The target is a DUF2693 domain-containing protein from a Flavobacteriales bacterium.

Target sequence: MNLVKETVAQMKGIPEEKELVEALQKAIFEITFNKLDGEERIMTCTKITDMIPEESRPKTDKKAKEGTVTVWDINAKGWRSFRYDRVTKAVPCIF

Starting nanobody, numbered sequentially along the chain: DVQLVESGGGLVQPGGSLRLSCAASESDLSDYHVAWYRQGPGEQRELVAVILRDGSTLYADSVKGRFTISRDNAKNMVYLLMSNLRPEDTAVYYCNRSVFAPWGQGTQVTVSS

Co-folded model of the target and the binder:
Amino acid sequence: MNLVKETVAQMKGIPEEKELVEALQKAIFEITFNKLDGEERIMTCTKITDMIPEESRPKTDKKAKEGTVTVWDINAKGWRSFRYDRVTKAVPCIF
Amino acid sequence: DVQLVESGGGLVQPGGSLRLSCAASESDLSDYHVAWYRQGPGEQRELVAVILRDGSTLYADSVKGRFTISRDNAKNMVYLLMSNLRPEDTAVYYCNRSVFAPWGQGTQVTVSS
């Protein structure tokens, strides 16, 4: 069974952190989260390696800090991290 | 949701160019991210290019530097300009605005001498 496809098809809320990270490797999402200053951010992002500029891809197999998710921000053309516990919405867009 | 309509495919020699069109009749494409996909014979459908609502683009490695996705919001159209075509680009090409929207019939691109 294709976990990513099943997860995306049934996403009506925020998936568990591990499942969200796995889905980001196969899809483009709109993630809404609250910054520490109270500002709400909406980010269109992905972890699909093939779609990230080659020069920007990770050079090593770095592990994310506990409770954080690192993604490629397509609008900003750069890597961004957010805390999973501050996510208020996660919507798959493209996969 | 009404599926999008793909057009502009055809038979072309290696090194040639084609422009594919993606049209919607009942929805405003400017409200959506839009992507082009392709499916070769016996293969799974693969993501080729994406254009976001703000015009930002993203391309698969296999087409970078050769394909250009664009949108014309006034005409409610999205395009895929394919240049320097290769036989391995032969596929049915689809556009879609949502992973949950139905697929269109696609448009066949055949690159052969």

All structures and outcomes here were computed rather than measured, with each effect judged by comparing predicted interfaces.

The first round made the change L52Q in the binder's CDR2, where Leu52 rested against the target's Thr44 and Ile74. Computed binding went down sharply, and the starting design remained the baseline. The variant could not be placed reliably on the target. Glutamine's polar amide was probably a poor substitute for leucine against these side chains.

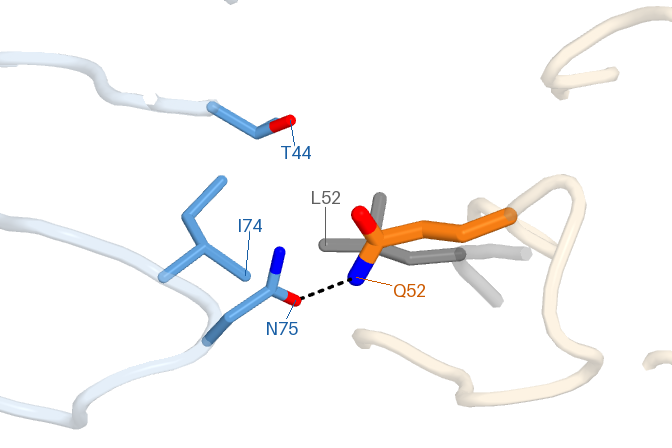
L52Q, with the old side chain in gray, the new one in orange and the target's Thr44, Ile74 and Asn75 in blue. Each close-up shows one of several predicted models, with close polar atoms joined by dashes; the text follows the consensus of the predictions, so the two can differ.

Round two tried L58W, also in CDR2, replacing a leucine that lay against the target's Met51 and Ile74. The variant was predicted to bind worse and was dropped. Its position on the target was uncertain, but tryptophan's broad, rigid ring may have been hard to accommodate.

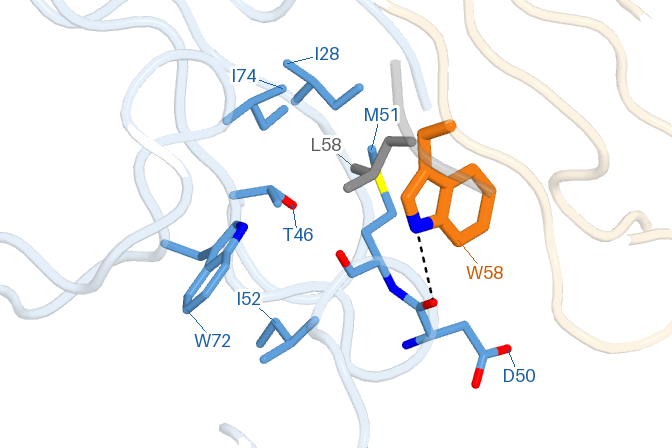
L58W with target residues including Met51, Trp72 and Ile74.

Round three tested L52M at the leucine touching the target's Thr44 and Ile74. It scored far below the baseline, and no dependable binding arrangement emerged. Methionine is hydrophobic and close to leucine in size, so the site seemed to need leucine's branched shape as well as its nonpolar character.

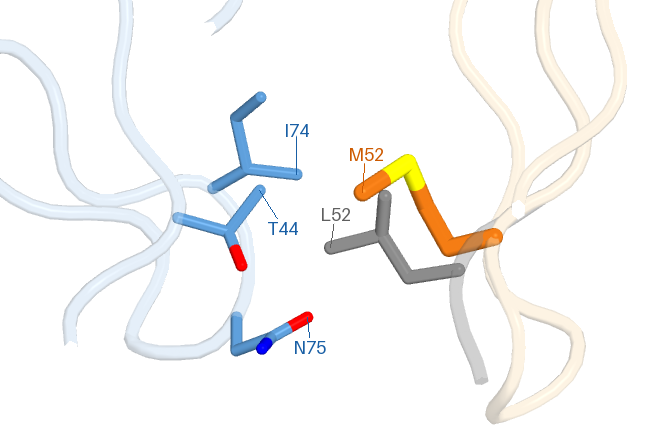
L52M beside the target's Thr44, Ile74 and Asn75.

In round four, S56N altered a CDR2 serine that only grazed the target's Ile74 and Asn75. Computed binding stayed about level, and serine was retained. Asn56 formed a hydrogen bond to the target's Lys77, while the binder's Asp54 lost its bond to Asn75. The gain and loss may have cancelled.

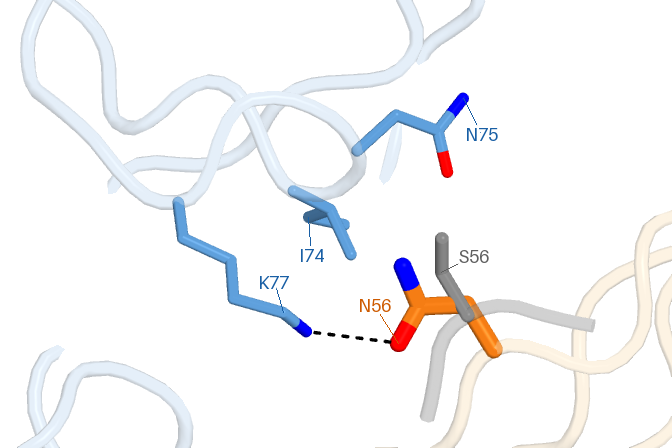
S56N near the target's Ile74, Asn75 and Lys77.

Round five introduced D54N in CDR2, where the aspartate hydrogen-bonded to the target's Asn75. The change was predicted to stabilize the complex and became part of the baseline. Asn54 also bonded to Asn75, so the contacts did not explain the gain. Because the two side chains have nearly the same shape, removing the negative charge was the likeliest cause.

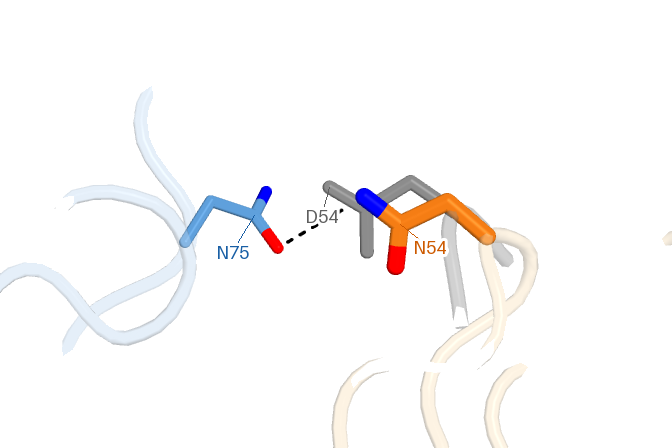
D54N beside the target's Asn75.

Round six followed with N54R, replacing the asparagine bonded to the target's Asn75. Computed binding went up, and arginine was carried forward. Arg54 lay against Asn75 without the hydrogen bond. Elsewhere, the binder's Gln44 gained a hydrogen bond to the backbone of the target's Met1, and the binder's Val99 formed a backbone-to-backbone bond with the target's Cys93. The progression from negative to neutral to positive suggested that charge mattered more at position 54 than the bond did, although no salt bridge appeared.

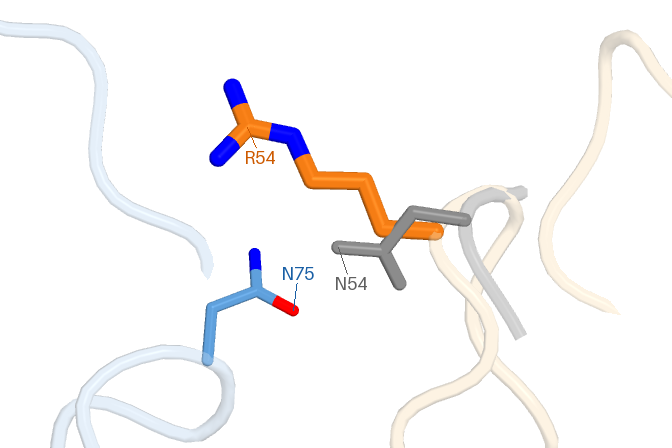
N54R beside the target's Asn75.

Round seven made R53K, at a CDR2 arginine that formed a salt bridge with the target's Glu30. The variant scored about the same as the baseline, so arginine stayed. Lysine preserved the bridge, suggesting that either positive side chain could serve. The binder's Gln44 and Val99 lost their recently gained hydrogen bonds, and Val99 lost contact with the target's Pro92, at little apparent cost.

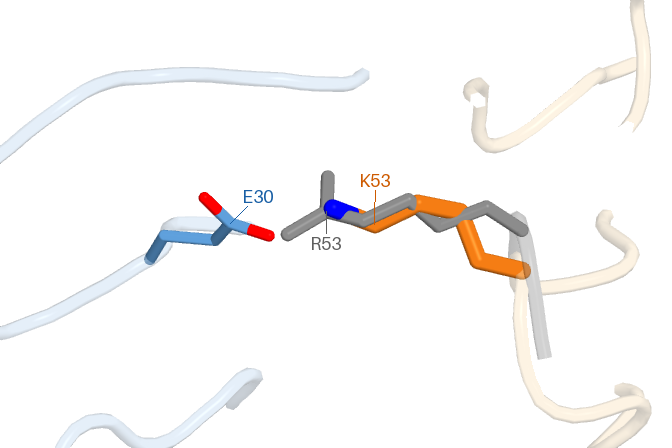
R53K opposite the target's Glu30.

The change in round eight was L52N, at the leucine lying against the target's Thr44 and Ile74. The variant was predicted to bind far worse and had no trustworthy placement. Asparagine branches at the same point as leucine but ends in a polar amide, so a similar outline was apparently insufficient without the hydrocarbon surface.

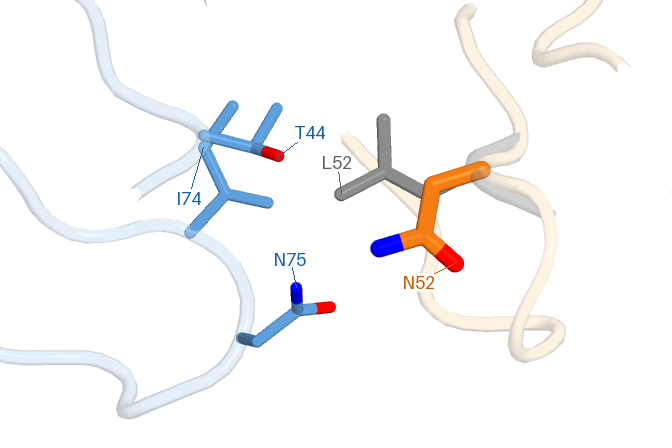
L52N laid onto the earlier design's pose, with the target's Thr44, Ile74 and Asn75.

Round nine tried Y59I, at a CDR2 tyrosine that made only glancing contact with the target's Asp50 and Met51. Computed binding hardly moved, and the change was not kept. Isoleucine brushed the same residues just as lightly, suggesting that this side chain contributed little. The binder's Gln44 and Trp103 lost their respective contacts with the target's Met1 and Lys5, with no evident penalty.

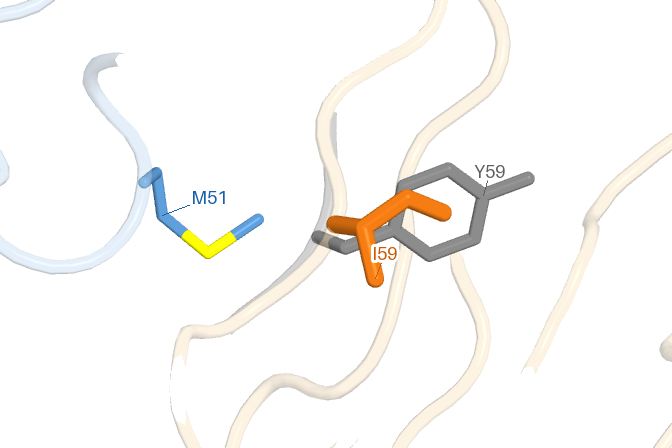
Y59I near the target's Met51.

In round ten, L52W put tryptophan in place of the leucine that met the target's Thr44 and Ile74. The prediction was for a much less stable complex, with the binder's placement left in doubt. The large ring offered more nonpolar surface but probably could not fit where leucine had.

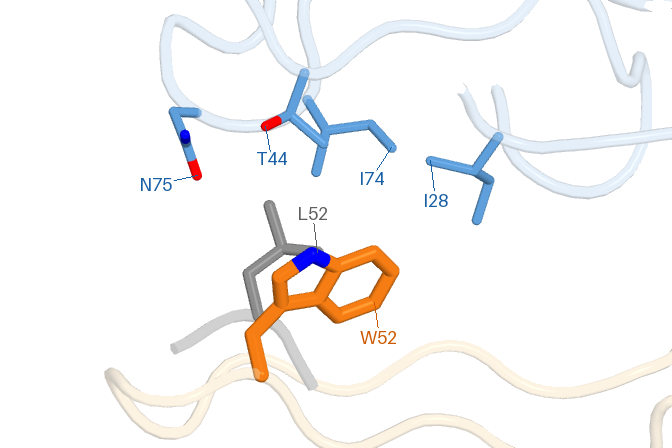
L52W with the target's Ile28, Thr44, Ile74 and Asn75.

Round eleven applied L52R to the same leucine, again at the target's Thr44 and Ile74. Computed binding fell steeply, and no reliable pose was found. Arginine had helped at nearby position 54, but here it probably forced a long, charged group into a close nonpolar contact.

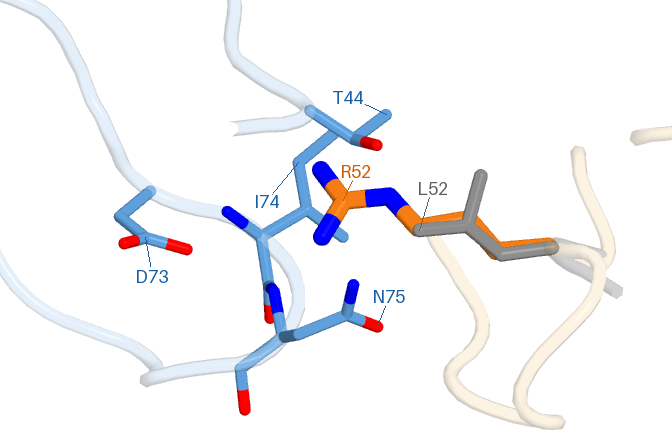
L52R laid onto the earlier design's pose, with the target's Thr44, Asp73, Ile74 and Asn75.

Round twelve tested L52I, exchanging the leucine against the target's Thr44 and Ile74 for its isomer. It scored below the baseline, though by less than the earlier replacements here, and leucine stayed. Ile52 still touched both target residues, while the hydrogen bonds from the binder's Gln44 and Val99 disappeared. Those bonds had also vanished harmlessly with R53K, so a better explanation may be that isoleucine, branching nearer the backbone, fitted less well.

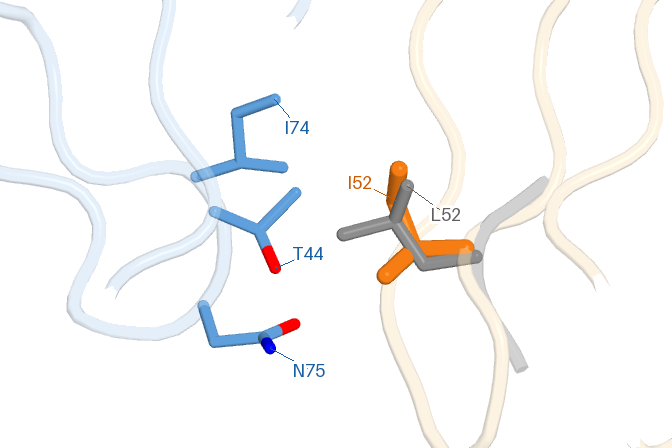
L52I beside the target's Thr44, Ile74 and Asn75.

Round thirteen moved to CDR1 with A35T, where the binder's alanine sat against the target's Ile94. The change was predicted to destabilize the complex greatly and was discarded. With the pose uncertain, the cause could only be inferred: threonine's extra bulk and hydroxyl may have disrupted a tight hydrophobic fit around Ile94.

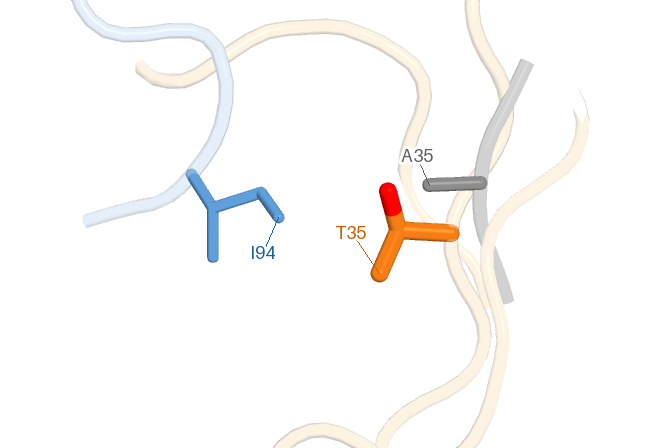
A35T beside the target's Ile94.

In round fourteen, L58R replaced the leucine contacting the target's Met51 and Ile74. The variant scored far below the baseline and could not be positioned with confidence. Both of those target side chains are hydrophobic, and neither could have compensated for burying arginine's charge.

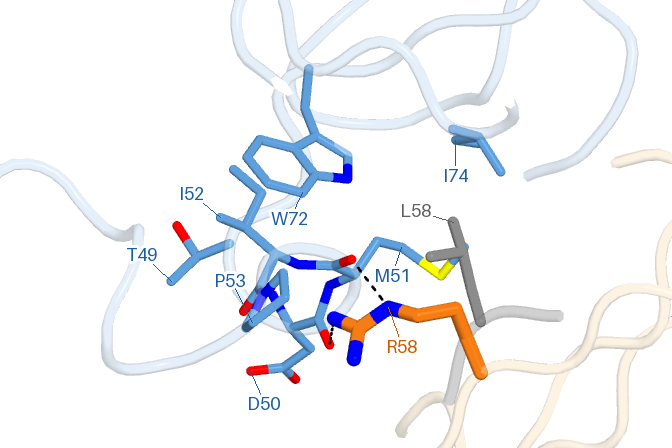
L58R with target residues including Asp50, Met51, Trp72 and Ile74.

Round fifteen made V99Y in CDR3. The valine touched the target's Pro92, Ile94 and Phe95, and its backbone hydrogen-bonded to that of Cys93. The variant was predicted to bind better and became the baseline. Tyr99 kept the backbone bond, lay against the target's Glu30, Val91 and Cys93, and added a hydrogen bond to Glu30.

The binder's neighboring contacts shifted too. Ser98 met the target's Cys93, and Phe100 left Ala9 for Ile94 and Phe95, while Gln44 and Trp103 lost their contacts with the target's Met1 and Lys5. Tyrosine probably helped by combining a ring for packing with a hydroxyl able to reach the glutamate, although the rearranged loop may also have contributed.

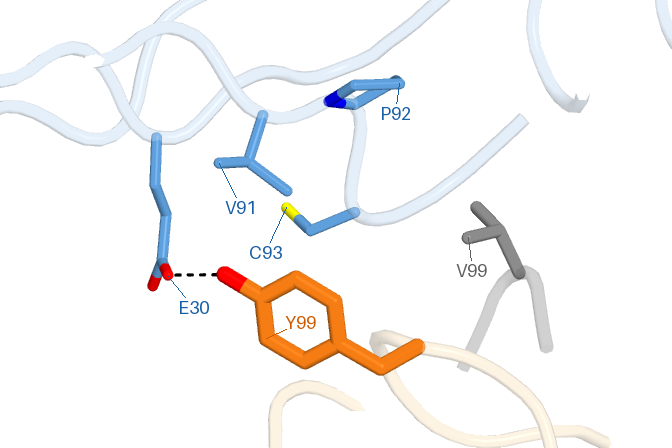
V99Y with the old binder laid onto the new pose, showing the target's Glu30, Val91, Pro92 and Cys93.

Round sixteen tried L58M, at the leucine resting on the target's Met51 and Ile74. Computed binding went down, and leucine was retained. Met58 kept both contacts and also reached the target's Thr46. In CDR3, Tyr99 gained contact with the target's Phe95 but lost Val91 and the hydrogen bond to Glu30, and Ser98 lost Cys93. As with tryptophan and arginine, a longer side chain seemed to suit position 58 less well, here perhaps by shifting the binder.

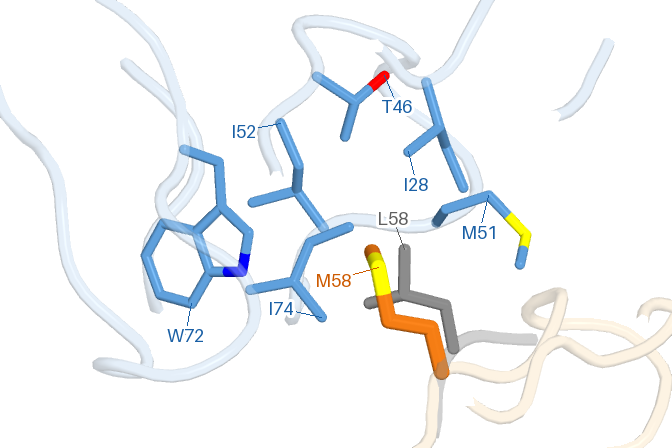
L58M with target residues including Thr46, Met51 and Ile74.

The best design came from round fifteen and differed from the start by D54R, reached through asparagine, and V99Y. It was predicted to bind far better than the starting nanobody, with a confidently modelled interface.

Final sequence: DVQLVESGGGLVQPGGSLRLSCAASESDLSDYHVAWYRQGPGEQRELVAVILRRGSTLYADSVKGRFTISRDNAKNMVYLLMSNLRPEDTAVYYCNRSYFAPWGQGTQVTVSS

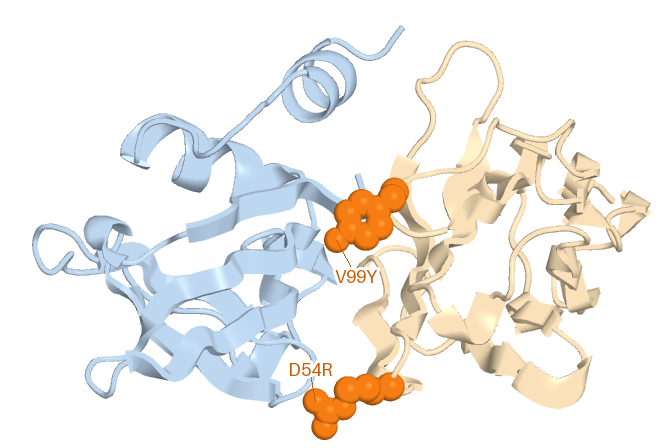
The final complex, with the target in pale blue, the binder in pale orange and the side chains that differ from the start as orange spheres.

Overall, the predictions favored closely fitted nonpolar side chains against the target's hydrophobic surface: the binder's Leu52 against Thr44 and Ile74, Leu58 against Met51 and Ile74, and the small Ala35 against Ile94. The binder's Tyr37, Leu47, Val50 and Phe100 added further packing in the model, though they were never varied.

Around this core, the predictions favored arginine or lysine at binder position 53 and tyrosine at 99, both engaging the target's Glu30. At position 54, near the target's Asn75, they preferred arginine to asparagine and asparagine to aspartate. Positions 56 and 59 each tolerated the one substitution tried. What the predictions argued against was negative charge at 54, threonine's added bulk and polarity at 35, and every tested replacement of leucine at 52 or 58, even hydrophobic ones of similar size.